# Antibody Fv designs against an Enterococcus faecalis Cro/CI regulator

The target was a Cro/CI family transcriptional regulator from Enterococcus faecalis, or possibly one domain of it.

Target sequence: MESRLLFLRIKNNYTQSFVSNYIHCSQSAYSRYESGATMVPVDILVKLSLLYSTSVDYILCLTDNPECYTKLNCITISNRK

The modelled site combined helices and loops, drawing on Met1 to Gln16, Gln27 to Ala37 and Tyr58 to Pro66.

Starting Fv: VH: QVQLQESGPGLVKPSETLSLTCTVSGFSVSNTMWHWVRQAPGKGLEWLGVILDDGSQFYNTPFTSRLTISVDTSKNQFSLKLSSVTAADTAVYYCARSRNTKLLHWGQGTLVTVSS VL: EIVLTQSPDFQSVTPKEKVTITCRASQSVEEQLHWYQQKPDQSPKLLIKHASTLESGIPSRFSGSGSGTDFTLTINSLEAEDAATYYCQQGADLPLTFGQGTKLEIK

A model of the two together, with the target as the first chain:
């Protein structure tokens, strides 16, 4: 499964440990999600979309539009142009 | 479907700036991630850097002071500028596309020789 | 930076033989290890993604295995067209890095 998780993490200057703690999994499990070696559970995709303020579709490369478009994903909309 | 083609001068003088352009067909350069990779003659592949869809750039450590990757959306192109070149920068330069770290689409490569 | 070390650097092989190329990472890359084939005067071509998954259109004689730090590319019955240089590439962390390459020639 192709995803943008590596670049989203690096763009935000996060470690794998930081992200894995955010979603409550081991660093090894997160590493496999990020690489695409393991399918990402839907609840984890939702958490990651909140962390990165983007859509699940963008994370999964289903769209090239990075903008969030749900209330849950747009917590900091006032700071975005 | 997606096609990439490098272009630029084949010869650059030492201390000058190497400048290359990758022309993208079949996809918008404003989306996904765009990489530069090079290969010195007879040597292996070396990743130079990437520009993301939001303009963020990440460069390999030896190149952070000399390398700039940029996008020109009006021409559907992205570019590489490498300043202060030496003979060690002689290589075939490839552009490539990804949505993650797997480089599926590659240009055909262009040889740049650094010589006086 | 994650260093990838391939073995061997060069191998001269007879058609129909089985060929094994190894790639070892300086730290775990999990399954984020990709294999590329580069024929003379051509750009690299993705063969195997995520350690063991064949890219679409790649002959089934190619296979990959491994996880963590030790990876193997296998060509079960070498064809003359497989004469090329093979590279592993890790995608677990930036900067992206490649192995030094393994050149296969036909005897």
């Amino acid at each position: 499964m192709e995803s943008r998780l590596l670049f989203l993490r690096i763009k935000n200057n996060y470690t794998q440990s930081f992200v894995s703690n955010y979603i409550h999994c081991s660093q090894s499990a997160y590493s496999r999600y990020e690489s695409g070696a393991t399918m990402v559970p839907v609840d984890i995709l939702v958490k990651l979309s909140l962390l990165y303020s983007t859509s699940v579709d963008y994370i999964l490369c289903l769209t090239d539009n990075p903008e969030c478009y749900t209330k849950l994903n747009c917590i900091t909309i006032s700071n975005r142009k | 479907q997606v096609q990439l083609q490098e272009s630029g001068p084949g010869l650059v003088k030492p201390s000058e700036t190497l400048s290359l352009t990758c022309t993208v067909s079949g996809f918008s350069v404003s989306n996904t991630m765009w990489h530069w990779v090079r290969q010195a003659p007879g040597k292996g592949l070396e990743w130079l850097g990437v520009i993301l869809d939001d303009g963020s750039q990440f460069y390999n450590t030896p190149f952070t002071s000399r390398l700039t990757i940029s996008v020109d959306t009006s021409k559907n192109q992205f570019s590489l500028k490498l300043s202060s070149v030496t003979a060690a920068d002689t290589a075939v330069y490839y552009c490539a596309r990804s949505r993650n770290t797997k480089l599926l689409h590659w240009g055909q490569g262009t040889l740049v020789t650094v010589s006086s | 930076e994650i260093v990838l070390t391939q073995s061997p650097d060069f191998q001269s092989v007879t058609p129909k033989e089985k060929v094994t190329i190894t790639c070892r990472a300086s730290q775990s890359v999990e399954e984020q290890l990709h294999w590329y084939q580069q024929k003379p005067d051509q750009s690299p071509k993705l063969l195997i993604k995520h350690a063991s998954t064949l890219e679409s259109g790649i002959p089934s004689r190619f296979s990959g295995s491994g996880s963590g730090t030790d990876f193997t590319l296998t060509i079960n019955s070498l064809e003359a067209e497989d004469a090329a240089t093979y590279y592993c590439q890790q995608g677990a962390d930036l900067p992206l890095t490649f192995g030094q390459g393994t050149k296969l020639e036909i005897k």

Heavy- and light-chain residues are marked H: and L:, target residues have no prefix, and numbering is sequential along each chain. All structures and changes in binding were computed, not measured.

## 1. H:p.Met33Gly + L:p.Glu30Asp

These substitutions removed a CDR-H1 side chain and shortened a CDR-L1 acid. The starting Fv could not be placed reliably on the target, so its contacts were unknown. Predicted binding was reduced. The variant's placement was also uncertain, leaving no structural explanation.

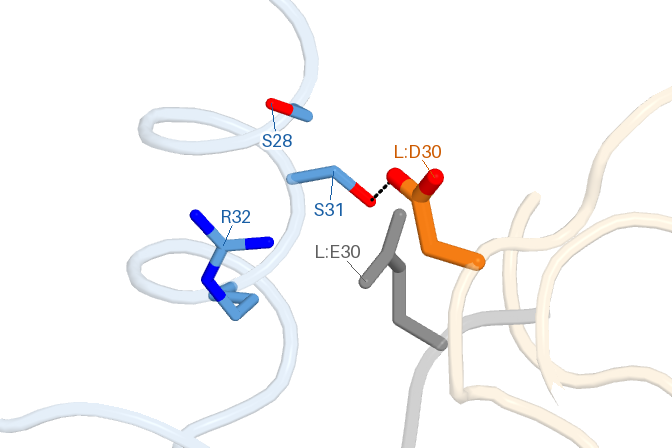
L:p.Glu30Asp is shown near Ser28, Ser31 and Arg32, with the old side chain gray, the new one orange and target residues blue. These views use one predicted model apiece and draw its polar contacts as dashes; the text counts only contacts that most of the models share.

## 2. H:p.Ser56Ile + H:p.Thr101Asn

Again in the starting Fv, a CDR-H2 hydroxyl gave way to a hydrophobic branch and a CDR-H3 threonine to an amide. The pair was predicted to be harmful. No dependable binding mode emerged to show why.

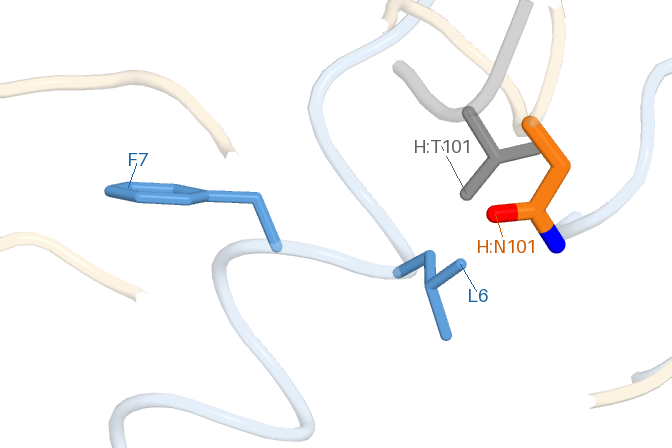
H:p.Thr101Asn is shown with Leu6 and Phe7.

## 3. H:p.Val50Tyr + H:p.Asn100Tyr

Tyrosines replaced smaller CDR-H2 and CDR-H3 residues whose partners were unknown. Predicted affinity decreased. The complex remained unresolved, and the starting Fv was kept.

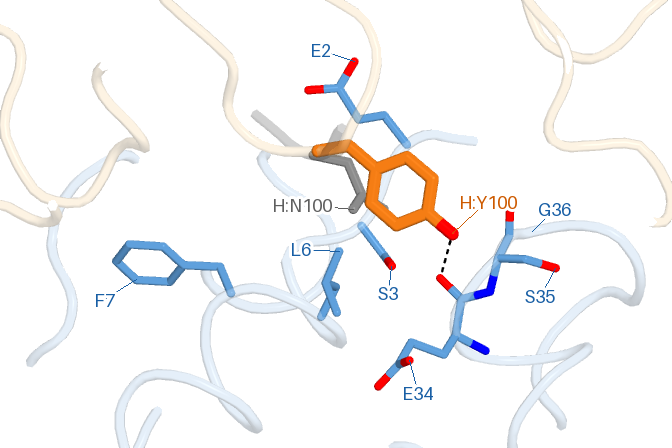
H:p.Asn100Tyr is shown with target residues including Glu2, Ser3 and Ser35.

## 4. H:p.Asn100Gln

The same CDR-H3 asparagine was lengthened by one methylene, keeping its amide. Predicted binding was greatly improved, making this the best design so far. The Fv now adopted a credible pose, with H:Gln100 against Glu2 and Ser35. The extra reach may have helped it span these separate stretches of the target.

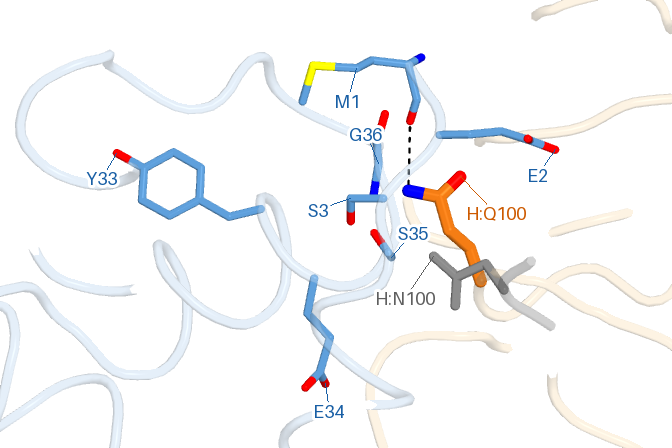
H:p.Asn100Gln is shown with Met1 to Ser3 and Tyr33 to Gly36.

## 5. H:p.Asp53Gly

Glycine replaced a CDR-H2 aspartate that only grazed Phe7. This was predicted to be severely damaging and was dropped. Glycine still grazed Phe7, and H:Arg97 gained a salt bridge to Glu2, but H:Asn31 lost its hydrogen bond to Tyr58 and H:Leu52 left Ile10 and Lys11. In this background, the aspartate may have supported the surrounding loops.

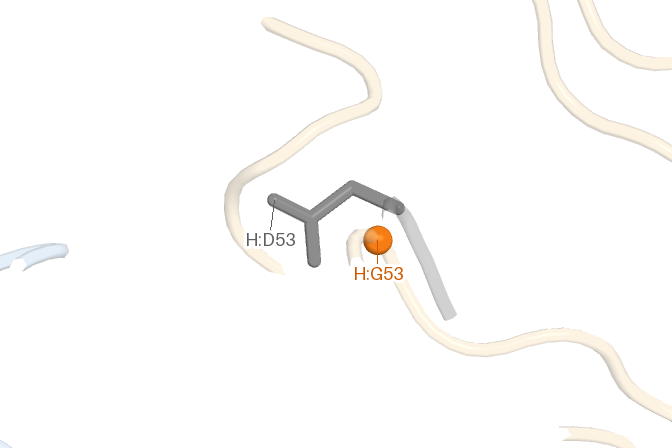
H:p.Asp53Gly is shown with the old binder overlaid on the new pose and no target residue near enough to draw.

## 6. L:p.His50Leu

Leucine replaced a CDR-L2 histidine that hydrogen-bonded to the Ser35 backbone and rested against Gly36 and Ala37. Predicted affinity decreased sharply, and histidine stayed. The variant had no reliable pose, plausibly because a leucine side chain cannot hydrogen-bond to that exposed backbone.

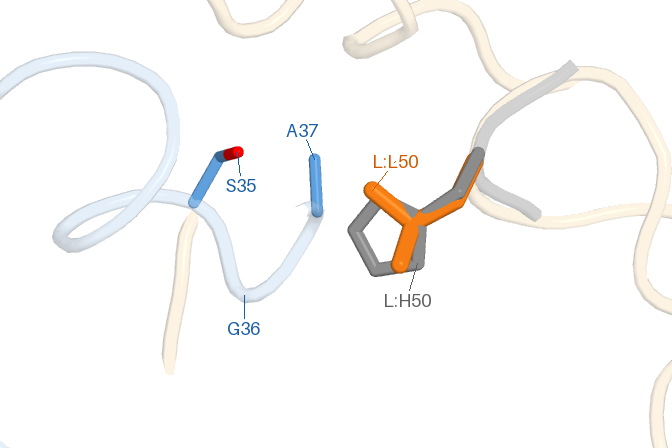
L:p.His50Leu is overlaid on the earlier design's pose beside Ser35, Gly36 and Ala37.

## 7. H:p.Gln100Asn + L:p.Asp93Asn

This design shortened H:Gln100, which touched Glu2 and Ser35, and neutralized L:Asp93 in CDR-L3. That aspartate formed a salt bridge with Arg9 and touched Gln16, but lay near the like-charged Glu34. Predicted binding was greatly reduced, and the pose became uncertain. Undoing design 4 could have been enough, so the light-chain contribution was unclear. Design 4 was retained.

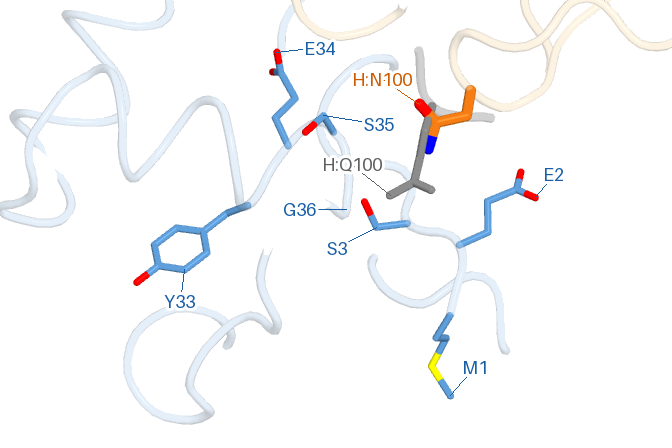
H:p.Gln100Asn is shown with Met1 to Ser3 and Tyr33 to Gly36.

## 8. H:p.Asp53Gly + L:p.Asp93Asn

The aspartates beside Phe7 and Arg9 were now replaced together. The combination was predicted to be advantageous and was carried forward.

The pose shifted, leaving H:Gly53 lightly touching Arg4 and Asp64, and L:Asn93 brushing Leu6, Arg9 and Ile10. H:Thr32 gained a hydrogen bond to Glu2. H:Asn31 exchanged its bond to Tyr58 for contact with Thr63 and a backbone hydrogen bond to Asp64, while H:Met33 left Leu6 and H:Leu52 left Ile10. Shedding negative charge near Asp64 and Glu34 may have allowed this arrangement. Since H:p.Asp53Gly alone had been predicted to be damaging, context evidently mattered.

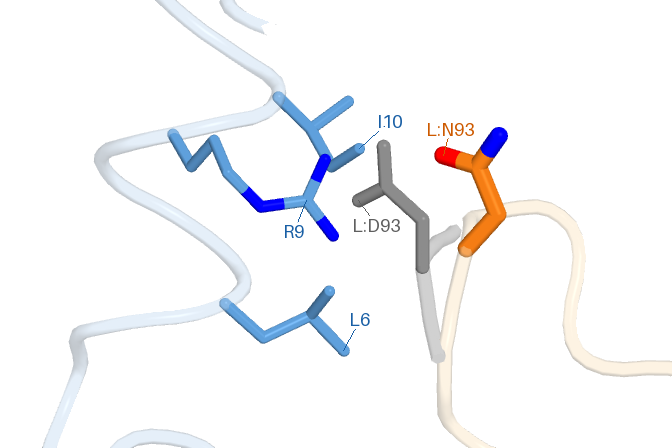
L:p.Asp93Asn is shown with Leu6, Arg9 and Ile10, the old binder overlaid on the new pose.

## 9. H:p.Gln100Asn + L:p.Gln32Thr

Both glutamines were shortened. H:Gln100 had hydrogen-bonded to the Met1 backbone and touched Glu2, Ser35 and Gly36. L:Gln32, in CDR-L1, had bonded to Ser31 and Glu34 and touched Ser35. Predicted affinity increased, and both substitutions were kept.

H:Asn100 hydrogen-bonded to Ser3 and still met Glu2 and Ser35, while L:Thr32 retained a bond to Ser31 and contact with Ser35. H:Arg99 reached Glu2, though H:Lys102 lost its bond to the Ser35 backbone and L:Glu31 left Ser31. Shorter polar side chains perhaps suited the shifted pose, but neither substitution was tested alone there.

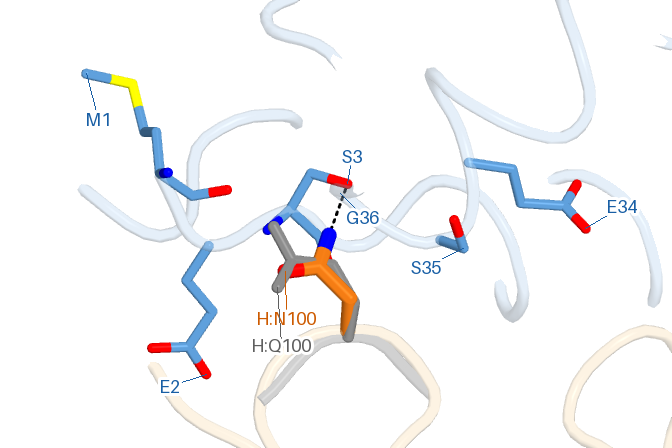
H:p.Gln100Asn is shown with Met1 to Ser3 and Glu34 to Gly36.

## 10. H:p.Ser98Asp + H:p.Thr101Asn

In CDR-H3, H:Ser98 had skimmed Glu2, and H:Thr101 had lain against Leu6 and Ser35. Their replacement was predicted to be tolerated, without gain, and was not kept. H:Asp98 only brushed Glu2 and Phe7, and H:Asn101 held Leu6 but not Ser35. New contacts, including a salt bridge from H:Arg99 to Glu2, may have offset that loss.

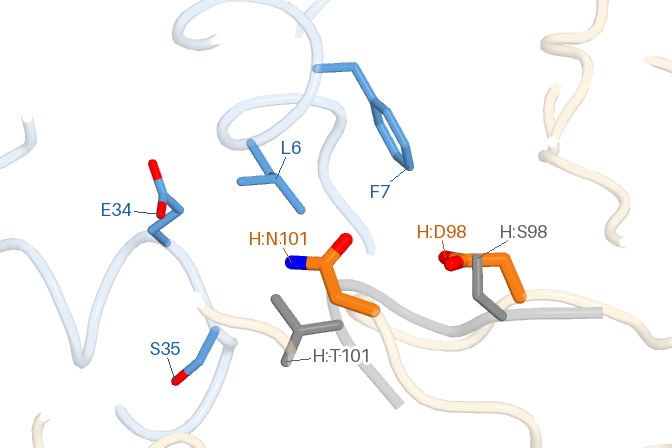
H:p.Ser98Asp + H:p.Thr101Asn is shown with Leu6, Phe7, Glu34 and Ser35.

## 11. H:p.Thr32Gly + L:p.Glu30Asn

Glycine replaced the CDR-H1 threonine bonded to Glu2, and asparagine replaced a CDR-L1 glutamate that hydrogen-bonded to Ser28 and touched Ser31. The pair was predicted to be helpful and gave the best design so far.

L:Asn30 hydrogen-bonded to Gln27 and Ser31, whereas H:Gly32 made no lasting contact. H:Asn31 lost its hold on Thr63 and Asp64, and H:Ser30 settled against Asp64. An amide, able to donate and accept hydrogen bonds, may have suited the polar helix, or glycine may have relaxed CDR-H1.

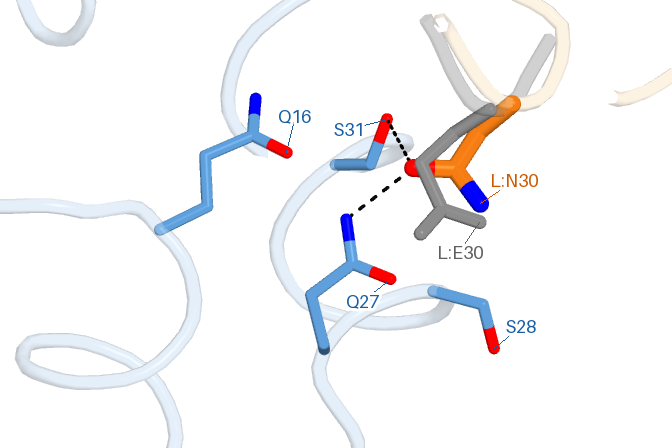
L:p.Glu30Asn is shown with Gln16, Gln27, Ser28 and Ser31.

## 12. H:p.Ser56Asp + H:p.Phe58Trp

In CDR-H2, an acid replaced a serine at the fringe of Lys11 and Tyr58, and the ring covering Phe7, Ile10 and Lys11 was enlarged. Predicted binding was essentially unchanged, so design 11 stood. H:Asp56 formed a salt bridge with Lys11 and H:Trp58 covered the same patch, but H:Leu52 left Arg4. The charge pair may have barely repaid the cost of displacing water.

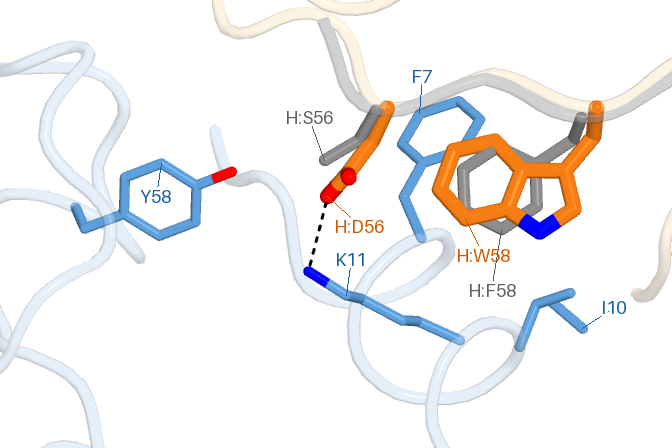
H:p.Ser56Asp + H:p.Phe58Trp is shown with Phe7, Ile10, Lys11 and Tyr58.

## 13. H:p.Ser98Asp + H:p.Arg99Tyr

H:Ser98 had grazed Glu2 and Phe7, while H:Arg99 had leaned on Glu2. Replacing them was predicted to be harmless but no better, and neither substitution was kept. H:Asp98 packed against Phe7, and H:Tyr99 touched Glu2 and hydrogen-bonded to the Met1 backbone. H:Asn100 lost its bond to the Glu34 backbone as H:Lys102 gained one to that of Ser35, suggesting an even trade.

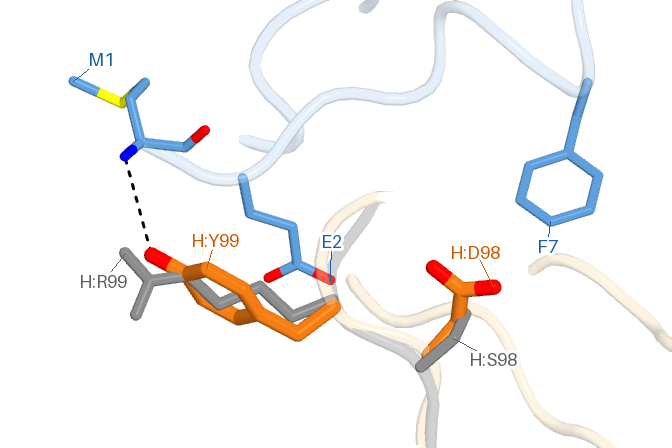
H:p.Ser98Asp + H:p.Arg99Tyr is shown with Met1, Glu2 and Phe7.

## 14. H:p.Arg99Phe

The arginine against Glu2 became an uncharged ring. Predicted binding was about unchanged, and arginine stayed. H:Phe99 lay against Met1 and Glu2, while the hydrogen bonds of H:Asn100 rearranged. Position 99 apparently supplied packing that did not require a positive charge.

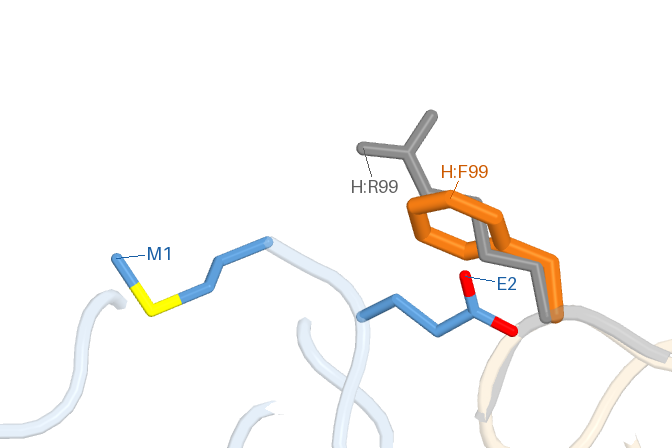
H:p.Arg99Phe is shown with Met1 and Glu2.

## 15. H:p.Ser30Pro

Proline replaced the CDR-H1 serine resting on Asp64. It was predicted to be tolerated, with no advantage, and was not adopted. H:Pro30 kept that contact and added a backbone hydrogen bond to Arg4, so the hydroxyl seemed dispensable.

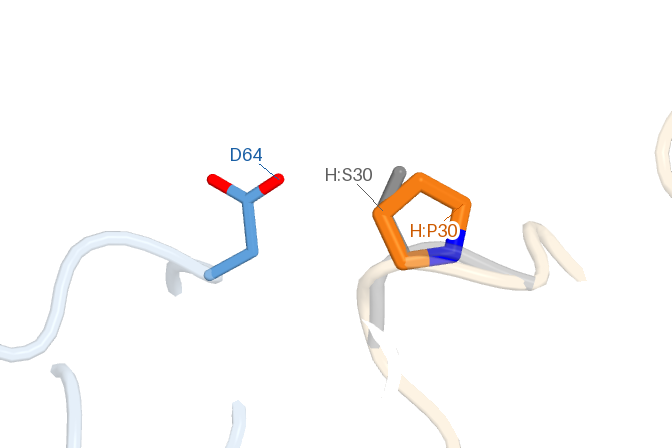
H:p.Ser30Pro is shown with Asp64.

## The final design and what the predictions favored

Design 11 was best overall, with predicted binding greatly improved over the start. It carried H:p.Thr32Gly + H:p.Asp53Gly + L:p.Glu30Asn + L:p.Gln32Thr + L:p.Asp93Asn, and its interface was modelled with confidence.

Final Fv: VH: QVQLQESGPGLVKPSETLSLTCTVSGFSVSNGMWHWVRQAPGKGLEWLGVILGDGSQFYNTPFTSRLTISVDTSKNQFSLKLSSVTAADTAVYYCARSRNTKLLHWGQGTLVTVSS VL: EIVLTQSPDFQSVTPKEKVTITCRASQSVNETLHWYQQKPDQSPKLLIKHASTLESGIPSRFSGSGSGTDFTLTINSLEAEDAATYYCQQGANLPLTFGQGTKLEIK

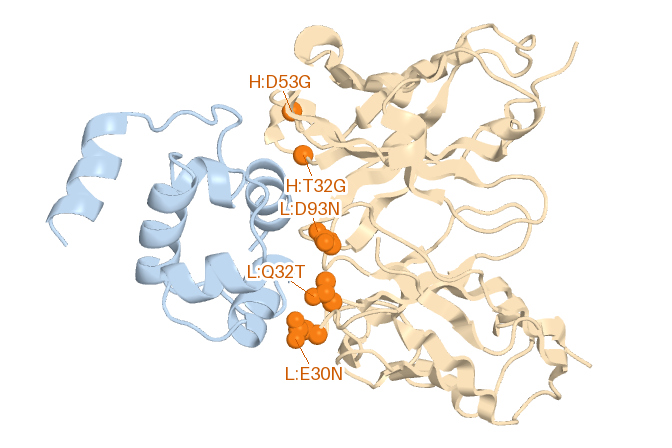
The final complex is shown with the target pale blue, the binder pale orange and side chains differing from the start as orange spheres.

The predictions favored hydrophobic cover for Phe7, supplied by H:Met33, H:Val50, H:Leu52, H:Phe58 and L:Leu94, with H:Thr101 against Leu6. Around this patch, H:Arg97 and L:Glu31 paired with the opposite charges of Glu2 and Arg32. H:Asp54 hydrogen-bonded to Tyr58, and the L:Ala92 backbone to Arg9.

Along Gln27 to Ala37, they favored compact polar side chains: L:Asn30, L:Thr32, L:His50 and H:Asn100, although glutamine was strongly preferred at that last position in the starting background. They disfavored leucine in place of L:His50, and supported H:Gly53 only when paired with L:Asn93. Larger rings or altered charge at heavy-chain positions 56, 58, 98 and 99 brought no predicted gain.